Designing an antibody Fv against archaeal ribosomal protein S8

A phenylalanine is the most distinctive residue of this site on archaeal 30S ribosomal protein S8, a hydrophobic ring in a loop flanked by charged side chains. The effects on binding described here may be plausible, but they and the structures behind them are computed, not measured.

Target sequence: MDILSDALNIIRVHKNAGKSECRVHSNKITGEVLKIMQREGYIGQFEQVTEGPSVYFVVKDIGPINDCGTIKPRAPLKAVDVSKAEEQYLPSKDFGVLIITTPKGIVTNKEIKDLKSGGRLVAFIY

Starting Fv: VH: EVQLQQSGAELARPGASVKLSCKASGYIFKRGPIQWVKQRPGQGLEWIGAILIDKGITRYIQNFKGKATLTADKSSSTAYMQLSSLASEDSAVYYCARIEYDEDDRLKDYWGQGTSVTVSS VL: DIVMTQSPASLSMAIGEKVTIRCITSTDIYGYLNWYQQKPGEPPKLLISEGNILQPGVPSRFSSSGYGTDFVFTIENMLSEDVADYYCLQTYRQPKTFGGGTKLEIK

Predicted starting complex, target first:
Amino acid sequence: MDILSDALNIIRVHKNAGKSECRVHSNKITGEVLKIMQREGYIGQFEQVTEGPSVYFVVKDIGPINDCGTIKPRAPLKAVDVSKAEEQYLPSKDFGVLIITTPKGIVTNKEIKDLKSGGRLVAFIY
Amino acid sequence: EVQLQQSGAELARPGASVKLSCKASGYIFKRGPIQWVKQRPGQGLEWIGAILIDKGITRYIQNFKGKATLTADKSSSTAYMQLSSLASEDSAVYYCARIEYDEDDRLKDYWGQGTSVTVSS
Amino acid sequence: DIVMTQSPASLSMAIGEKVTIRCITSTDIYGYLNWYQQKPGEPPKLLISEGNILQPGVPSRFSSSGYGTDFVFTIENMLSEDVADYYCLQTYRQPKTFGGGTKLEIK
């Protein structure tokens, strides 16, 4: 089971149902993706909650999300190919974000272009 | 060659609504979002939100949720911004701008002429 | 929100002098900053885009430098046609935010 894929699907389904909050399972990469989504104005605050052996994020104020999801497989991405990935997964340049994992952490398409680094595609939000 | 033609000046009473338009024309080989910017008289610029005309999808900044509503008509290549519950602080010039990237991924933008909205108290 | 602190708020310069305008950001924005010129009654005009890239048709006396949090916009050899308001804009993340502006006048 892919916790991040389930988390993004839960957020998308709740947004489409007109709900303002949801709960998703916690892991490191999901937390990093939620931080980026909050920073970019797609969700409000989120907080970690422990229920027995399980840890969840409670996501509040699901914002103006048109679509979001994971990119599978996590395809290698060279710095020179970032623009192609934007055209493939986003509805327009400068509309939405791509999430990319690198050896030094999770970054956005804007950050990876500036750092001129490679990585692996993880998710899109727009 | 790319042009953004905005609608004419609006004079409105407090509490009313106005709908501004921004018609895009000219060749665009990489389509970017139409963005909206507010400028009060003698003051700086404030970014409002964005819309993709061709797909009809929007991105609002949380601070303008409920104040501004962005829509589009793909057939006329026109973006719209409706301002609701008008107050004196909504008196401003409103610009639309379009973002484009060239073959080298270099940013360009194009601006409309602005629409003046005056809310008489 | 990313706070953009632009200075000075106004500046009077003689023709031929060097103009320096500074923009400081509250967080690292890498190279994602634009510089705009706005003349009275006109929309803003993009002069320098992300990565300090001079726009086509903009005279070479305009330049910028900086990365991260500290950015500088420069006009070498000011001309009377350069009288305008100037703004920085961060494009790193939403909401995009403008600096407070600099009114440039002839001394």
């Amino acid at each position: 089971m892919d916790i991040l894929s389930d988390a993004l699907n839960i957020i998308r389904v709740h947004k489409n149902a007109g709900k303002s909050e949801c709960r998703v399972h916690s892991n490191k990469i999901t937390g990093e993706v939620l931080k980026i989504m909050q920073r970019e104005g797609y969700i409000g605050q989120f907080e970690q909650v422990t229920e027995g052996p399980s840890v969840y994020f409670v996501v509040k104020d699901i914002g103006p999300i048109n679509d979001c999801g994971t990119i599978k497989p996590r395809a290698p991405l060279k710095a020179v190919d970032v623009s192609k990935a934007e055209e493939q997964y986003l509805p327009s340049k400068d509309f939405g974000v791509l999430i990319i994992t690198t050896p030094k952490g999770i970054v956005t398409n804007k950050e990876i272009k500036d750092l001129k680094s490679g990585g692996r595609l993880v998710a899109f939000i727009y | 060659e790319v042009q953004l033609q905005q609608s004419g000046a609006e004079l409105a009473r407090p509490g009313a609504s106005v709908k501004l338009s921004c018609k895009a024309s000219g060749y665009i080989f990489k389509r970017g979002p139409i963005q909206w910017v507010k400028q009060r008289p003698g003051q700086g610029l404030e970014w409002i939100g964005a819309i993709l005309i061709d797909k009809g999808i929007t991105r609002y900044i949380q601070n303008f949720k409920g104040k501004a509503t962005l829509t589009a008509d793909k057939s006329s290549s026109t973006a719209y911004m409706q301002l609701s519950s008008l107050a004196s602080e909504d008196s401003a010039v409103y610009y639309c701008a379009r973002i484009e990237y060239d073959e080298d991924d270099r940013l360009k933008d194009y601006w409309g002429q602005g629409t003046s909205v005056t809310v008489s108290s | 929100d990313i706070v953009m602190t632009q200075s000075p708020a106004s500046l009077s310069m003689a023709i031929g002098e060097k103009v320096t305008i500074r923009c400081i950001t509250s967080t690292d924005i890498y190279g994602y900053l634009n510089w705009y010129q706005q003349k009275p009654g006109e929309p803003p005009k993009l002069l320098i885009s992300e990565g300090n890239i001079l726009q086509p048709g903009v005279p070479s006396r305009f330049s910028s430098s900086g990365y991260g949090t500290d950015f500088v916009f420069t006009i070498e050899n000011m001309l009377s046609e350069d009288v305008a308001d100037y703004y920085c804009l961060q494009t790193y993340r939403q909401p995009k935010t403008f600096g407070g502006g600099t009114k440039l006048e002839i001394k």

H: and L: mark the antibody's heavy and light chains, each numbered sequentially, and unprefixed residues belong to the target. The heavy chain covers the loop from Pro91 to Phe95, while the light chain reaches Arg39, Lys110, Glu111 and Asp114. Each step is compared with the baseline, the best design so far.

Step 1. With H:p.Lys55Tyr and H:p.Ile57Val in CDR-H2, predicted binding is essentially unchanged. The tyrosine rests against Pro91 as the lysine does. Isoleucine touches Asn66, Pro91, Phe95 and Tyr126, while the shorter valine reaches only Asn66 and Phe95. That loss is either cheap or offset by the tyrosine. The starting design remains the baseline.

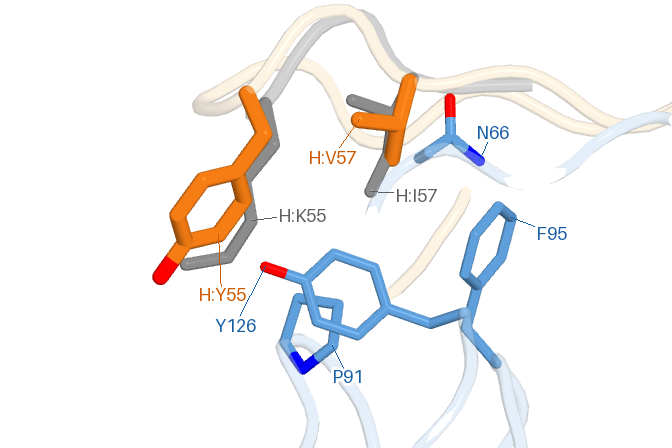
H:p.Ile57Val and H:p.Lys55Tyr near Asn66, Pro91, Phe95 and Tyr126, with old side chains in gray, new ones in orange and target residues in blue. Each close-up shows one of several predicted models, with close polar atoms joined by dashes; a bond that most other predictions lack is treated as absent in the text.

Step 2. The pair L:p.Tyr30Arg and L:p.Tyr92Glu is predicted to destabilize the complex. Arginine in CDR-L1 gains a salt bridge to Glu111 but gives up the tyrosine's contact with Leu115. Glutamate in CDR-L3 loses the hydrogen bond to Glu111 and puts a negative charge near Glu40, which may outweigh the new bridge. H:Arg59 also lets go of Tyr42. Neither substitution is kept.

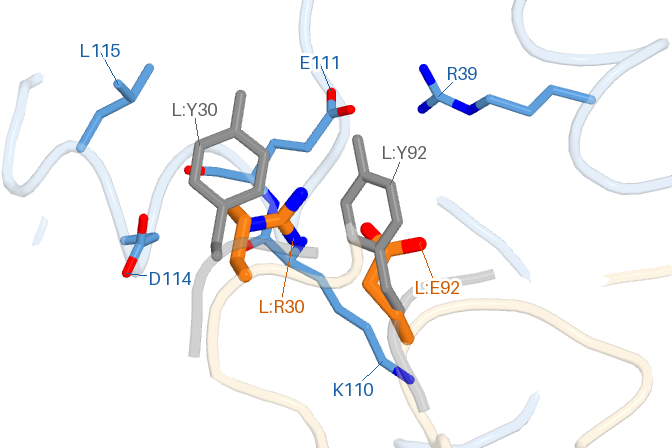
L:p.Tyr30Arg and L:p.Tyr92Glu with Arg39, Lys110, Glu111, Asp114 and Leu115.

Step 3. H:p.Ile99Leu and L:p.Arg93Leu leave predicted binding about where it is. Leucine at L:93 keeps the contact with Arg39 and removes a close pairing of positive charges, but leucine at H:99 only grazes Asp94, which the isoleucine lies against. The H:Lys30 salt bridge to Glu87 and the H:Pro33 contact with Phe95 also go, perhaps cancelling any relief. The baseline stands.

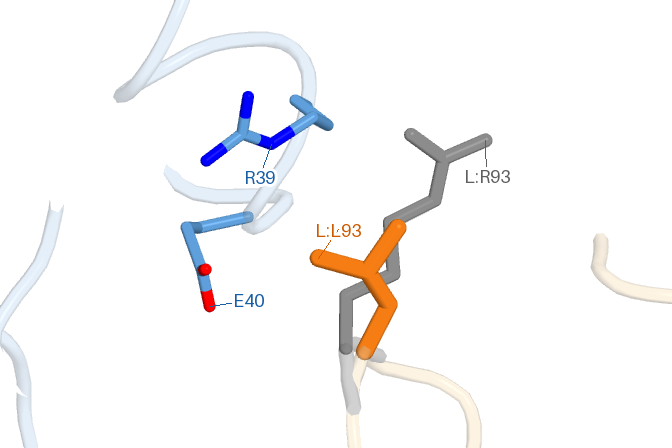
L:p.Arg93Leu beside Arg39 and Glu40.

Step 4. A design carrying H:p.Tyr101Trp, H:p.Asp105Phe and L:p.Arg93Ser is predicted to bind far more weakly. Tryptophan preserves the contact with Lys93, while serine hardly reaches Arg39 or Glu40. The likeliest cost is at H:105 in CDR-H3, where aspartate hydrogen-bonds to Ser83 and forms a salt bridge with Lys93. Phenylalanine can do neither and finds no lasting partner. All three are dropped.

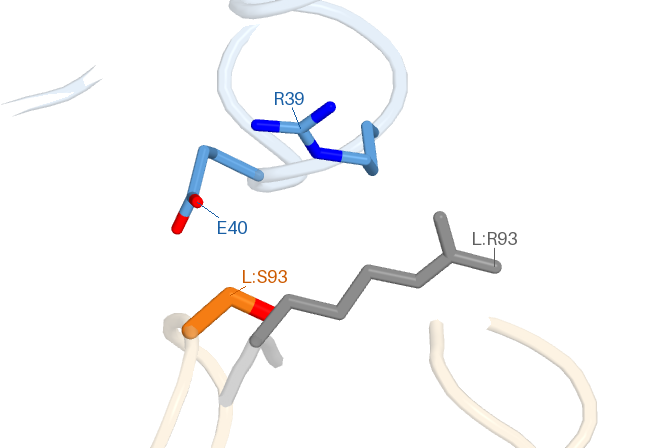
L:p.Arg93Ser with Arg39 and Glu40.

Step 5. After H:p.Ile99Phe, L:p.Tyr32Phe and L:p.Arg93Tyr, predicted binding is much weaker. The complex cannot be modelled reliably, so there are no new contacts to explain this. The original residues touch Asp94, Lys110 and Arg39, respectively. Phenylalanine at L:32 lacks the hydroxyl for tyrosine's hydrogen bond to the Lys110 backbone, but either of the other new rings could be responsible. The set is discarded.

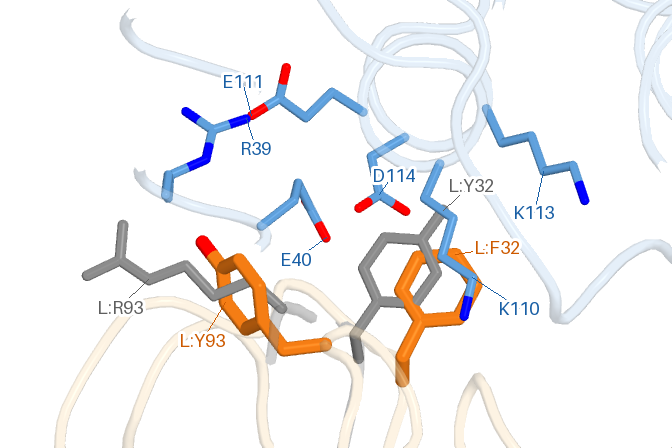
L:p.Tyr32Phe and L:p.Arg93Tyr with Arg39, Glu40, Lys110, Glu111, Lys113 and Asp114.

Step 6. L:p.Gly31Arg plus L:p.Thr91Tyr makes no appreciable difference to predicted binding. Arginine forms a salt bridge with Asp114, which glycine only brushes. The hydrogen bond from L:91 to Lys110 uses the antibody's backbone and survives the swap. Surface salt bridges often yield little because both charges must shed water, which may apply here. The baseline is unchanged.

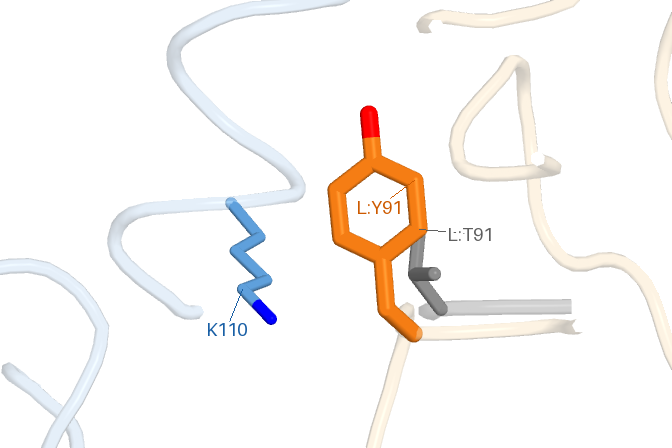
L:p.Thr91Tyr next to Lys110.

Step 7. Together, H:p.Pro33Ile, H:p.Ile57Leu and L:p.Tyr32Asn are predicted to destabilize the complex severely. No trustworthy binding arrangement emerges. In the baseline, H:Pro33 and H:Ile57 both touch Phe95 and L:Tyr32 holds Lys110, so both parts of the interface change at once. The loss cannot be assigned to one substitution, and the design is set aside.

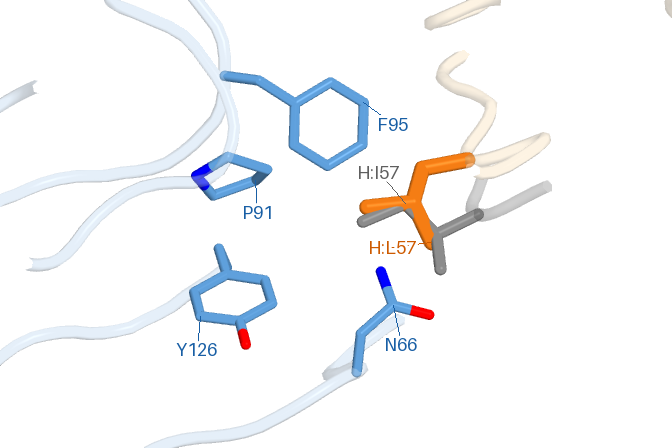
H:p.Ile57Leu with Asn66, Pro91, Phe95 and Tyr126.

Step 8. With H:p.Ile57Tyr and H:p.Ile99Val, the Fv is predicted to bind more tightly. Tyrosine keeps isoleucine's partners, Asn66, Pro91, Phe95 and Tyr126, and its broad ring plausibly suits this patch of proline and aromatics. Valine draws back from Asp94, which H:Pro33 now touches. H:Arg59 gains Pro64 and L:Arg93 gains Glu40, although H:Lys55 leaves Pro91 and H:Thr58 loses its backbone bond to Asn66. The credit cannot be divided, and both substitutions enter the baseline.

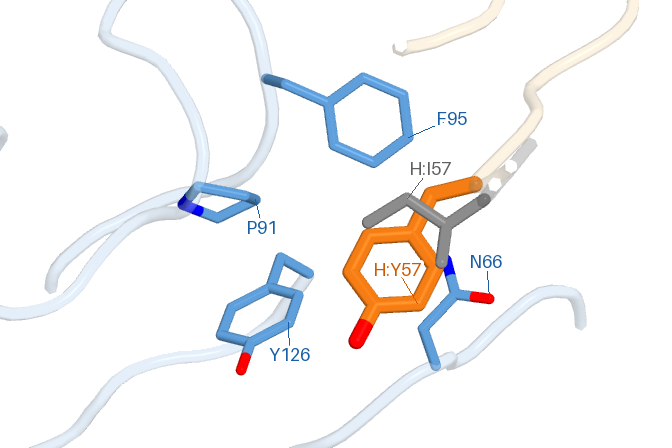
H:p.Ile57Tyr among Asn66, Pro91, Phe95 and Tyr126.

Step 9. Adding L:p.Tyr32Asn and L:p.Pro95Leu is predicted to stabilize the complex. Asparagine retains tyrosine's contact with Lys110 and the hydrogen bond to its backbone, so the ring appears dispensable. The smaller side chain may make room for L:Glu50, which now forms a salt bridge with Lys110. Leucine skims Glu40, where proline has no lasting contact. L:Tyr92 gains a hydrogen bond to Arg39, while H:Asp105 loses a salt bridge to Lys113. Both are carried forward. The same asparagine appears in step 7, so that result probably reflects its companions or context.

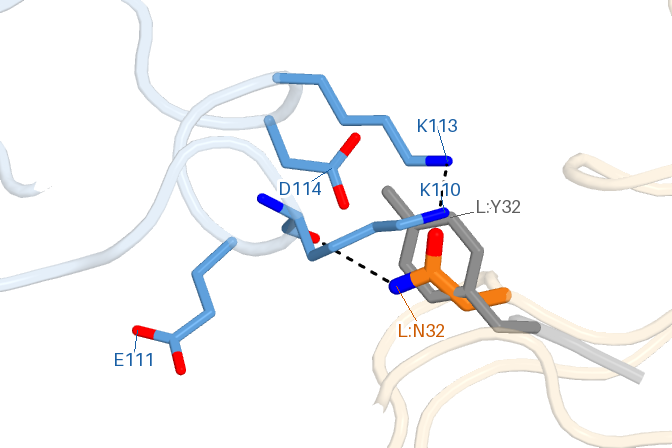
L:p.Tyr32Asn with Lys110, Glu111, Lys113 and Asp114.

Step 10. Predicted binding is far weaker with H:p.Leu52Lys, H:p.Arg59Ile and L:p.Thr91Asp. Lysine keeps leucine's contacts with Pro91, Ser92 and Phe95 but brings a charge to a largely nonpolar spot. Isoleucine still touches Tyr42 and Phe95, yet cannot make arginine's hydrogen bonds to Tyr42 and the Glu40 backbone. Aspartate adds a salt bridge to Lys110, but L:Asn32 loses hold of that residue. Any of these could contribute, and none is kept.

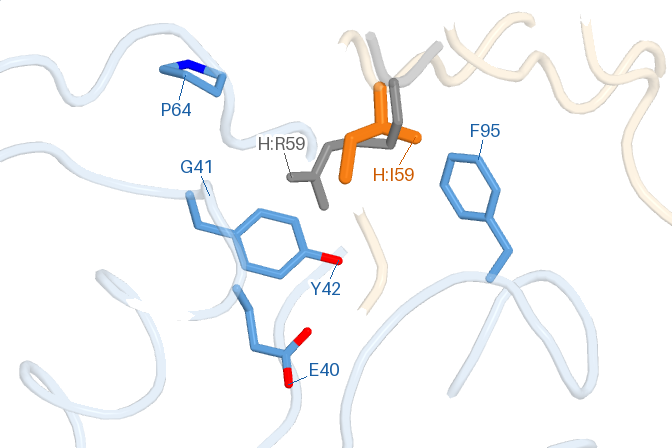
H:p.Arg59Ile with Glu40, Gly41, Tyr42, Pro64 and Phe95.

Step 11. L:p.Tyr92Arg combined with L:p.Lys96Asn is predicted to bind more weakly. Arginine reaches Asp114 for a salt bridge but forfeits tyrosine's hydrogen bonds to Arg39 and Glu111. Neutral asparagine loses lysine's salt bridge to Asp94 and makes no stable contact instead. Heavy-chain hydrogen bonds to Glu40 and Ser83 disappear too, so the new bridge seems a poor trade. The step 9 baseline holds.

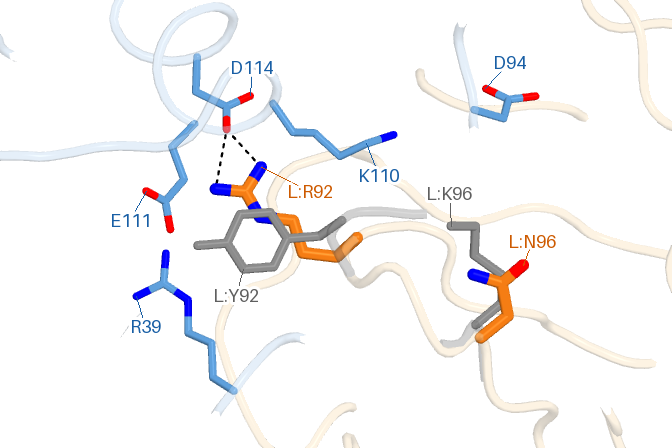
L:p.Tyr92Arg and L:p.Lys96Asn with Arg39, Asp94, Lys110, Glu111 and Asp114.

Step 12. H:p.Phe29Asn and H:p.Pro33Val, both in CDR-H1, have little net effect on predicted binding. Neither residue at H:29 engages the target, and valine touches Phe95 as proline does. H:Arg31 gains hydrogen bonds to the backbone of Glu87 and Leu90, but H:Lys30 loses its salt bridge, and H:Leu52 and L:Gln94 slip off Phe95. These shifts seem to balance, and the pair is not adopted.

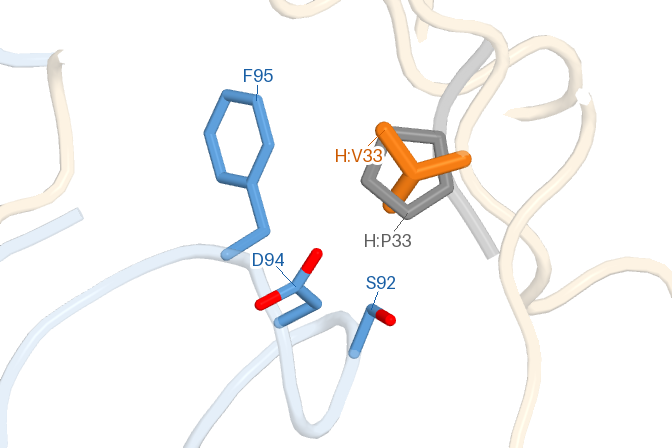
H:p.Pro33Val near Ser92, Asp94 and Phe95.

Step 13. Predicted binding stays level with H:p.Val99Thr and L:p.Leu95Gln. Threonine just reaches Asp94, where valine has no lasting contact, and glutamine gives up leucine's faint touch on Glu40. H:Arg59 and L:Gln94 also lose contacts with Glu40. Both substituted positions are marginal to the interface, which may be why polar side chains are tolerated. The baseline does not move.

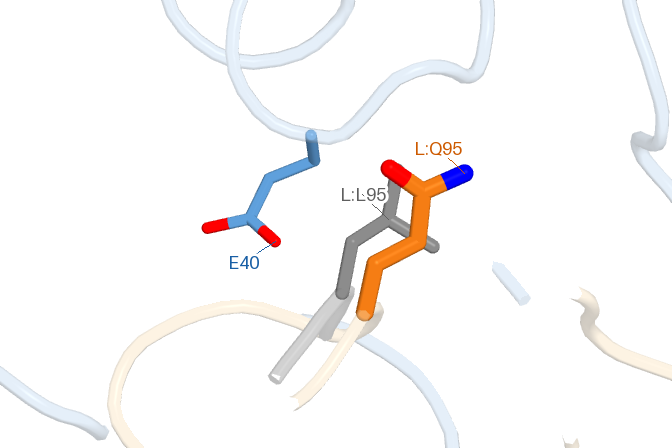
L:p.Leu95Gln and Glu40.

Step 14. For H:p.Pro33Val, H:p.Ile34Thr and L:p.Gly31Ser, predicted binding is stronger. Serine hydrogen-bonds to Asp114 through both its hydroxyl and its backbone, whereas glycine merely grazes Lys113. Valine lies against Asp94 instead of proline's partner, Phe95, and H:Arg31 gains a hydrogen bond to the Pro91 backbone. H:34 makes no stable target contact before or after. Since the valine brings no net gain in step 12, serine is an attractive explanation, though an indirect effect of threonine is possible. All three join the baseline.

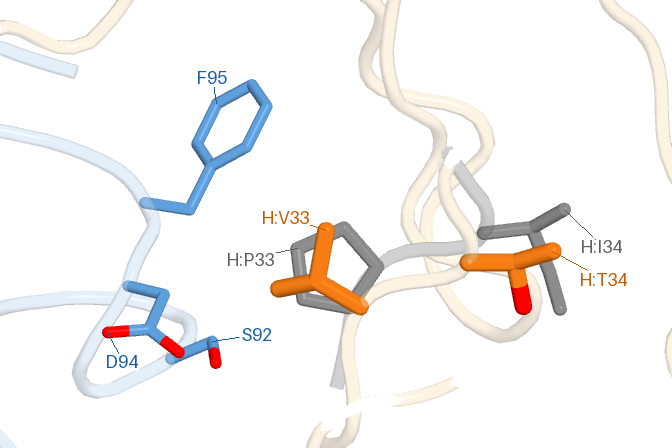
H:p.Pro33Val and H:p.Ile34Thr with Ser92, Asp94 and Phe95.

Step 15. H:p.Arg31Asn with H:p.Val99Lys is predicted to bind about as tightly as the baseline. Asparagine trades arginine's hold on Pro91 for a hydrogen bond from its own backbone to Ser92. Lysine forms a salt bridge with Asp94, which valine scarcely reaches, but the bridge between L:Glu50 and Lys110 is lost. The exchange looks even, and neither substitution is retained.

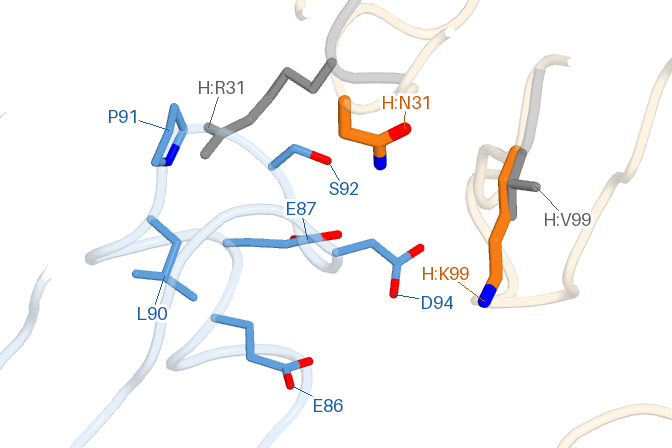
H:p.Arg31Asn and H:p.Val99Lys with Glu87, Leu90, Pro91, Ser92 and Asp94.

Step 16. H:p.Tyr57Gly and L:p.Thr91Pro are together predicted to destabilize the complex. Glycine loses Pro91 and Tyr126 and keeps only glancing contact with Asn66 and Phe95. Proline preserves the backbone hydrogen bond to Lys110, so the vacated tyrosine site is the more evident cause, although proline could also strain CDR-L3. H:Val33 shifts from Asp94 to Phe95. Both substitutions are dropped.

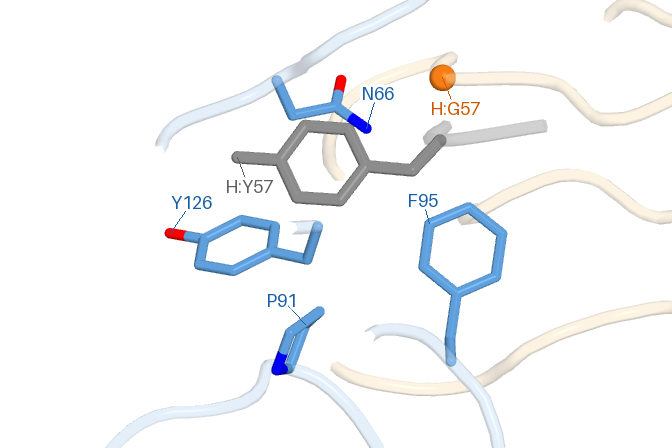
H:p.Tyr57Gly with Asn66, Pro91, Phe95 and Tyr126.

Step 17. With L:p.Tyr30Phe and L:p.Tyr92Ser, predicted binding is much the same. Phenylalanine keeps the contacts with Glu111 and Asp114, suggesting that the hydroxyl is unnecessary. Serine loses the hydrogen bonds to Arg39 and Glu111 and only brushes Glu40 and Lys110. The contacts do not explain why this costs so little, but it suggests that the losses in steps 2 and 11 owe more to added charge or the accompanying substitutions than to removing L:Tyr92. The baseline stays.

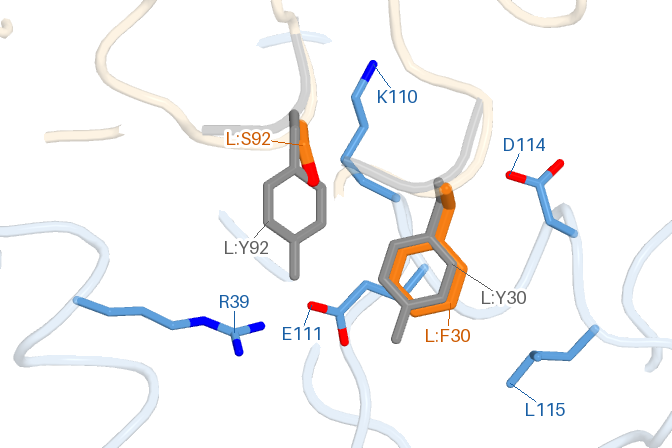
L:p.Tyr30Phe and L:p.Tyr92Ser with Arg39, Lys110, Glu111, Asp114 and Leu115.

The best design overall comes from step 14. It carries H:p.Pro33Val, H:p.Ile34Thr, H:p.Ile57Tyr, H:p.Ile99Val, L:p.Gly31Ser, L:p.Tyr32Asn and L:p.Pro95Leu. It is predicted to bind far more tightly than the starting Fv, with a confidently modelled interface.

Final Fv: VH: EVQLQQSGAELARPGASVKLSCKASGYIFKRGVTQWVKQRPGQGLEWIGAILIDKGYTRYIQNFKGKATLTADKSSSTAYMQLSSLASEDSAVYYCARVEYDEDDRLKDYWGQGTSVTVSS VL: DIVMTQSPASLSMAIGEKVTIRCITSTDIYSNLNWYQQKPGEPPKLLISEGNILQPGVPSRFSSSGYGTDFVFTIENMLSEDVADYYCLQTYRQLKTFGGGTKLEIK

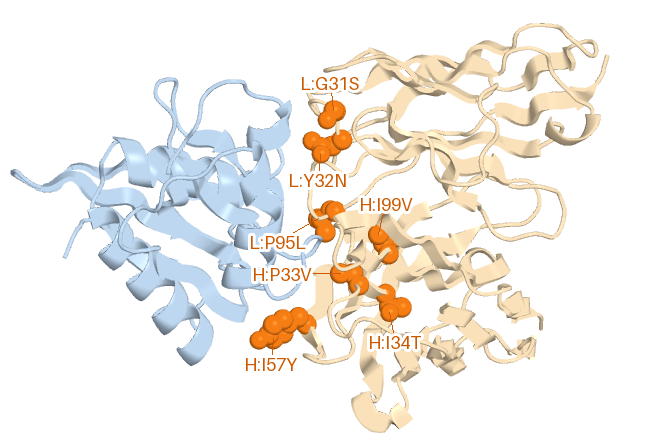
The whole final complex, with the target in pale blue, the Fv in pale orange and side chains that differ from the start as orange spheres.

Around Pro91, Phe95 and Tyr126, the predictions favor nonpolar cover from leucine at H:52 and tyrosine at H:57. Beside that patch they favor arginine at H:59, bonding to Tyr42 and the Glu40 backbone, and H:Tyr101 and H:Asp105 around Lys93. On the light chain they favor an aromatic ring at L:30 and small polar residues in CDR-L1, with serine at L:31 for Asp114 and asparagine at L:32 for Lys110, supported by L:Glu50. Small valines suit H:33 and H:99 near Asp94.

Because substitutions always come in groups, the cautions are inferences. The predictions argue against glycine at H:57, charge at H:52 or L:92, hydrophobic replacements for H:Arg59 or H:Asp105, and removing the lysine at L:96. An added salt bridge is no guarantee of stronger predicted binding, and the favored designs pair close nonpolar contact around Phe95 with well-placed hydrogen bonds to the charged residues nearby.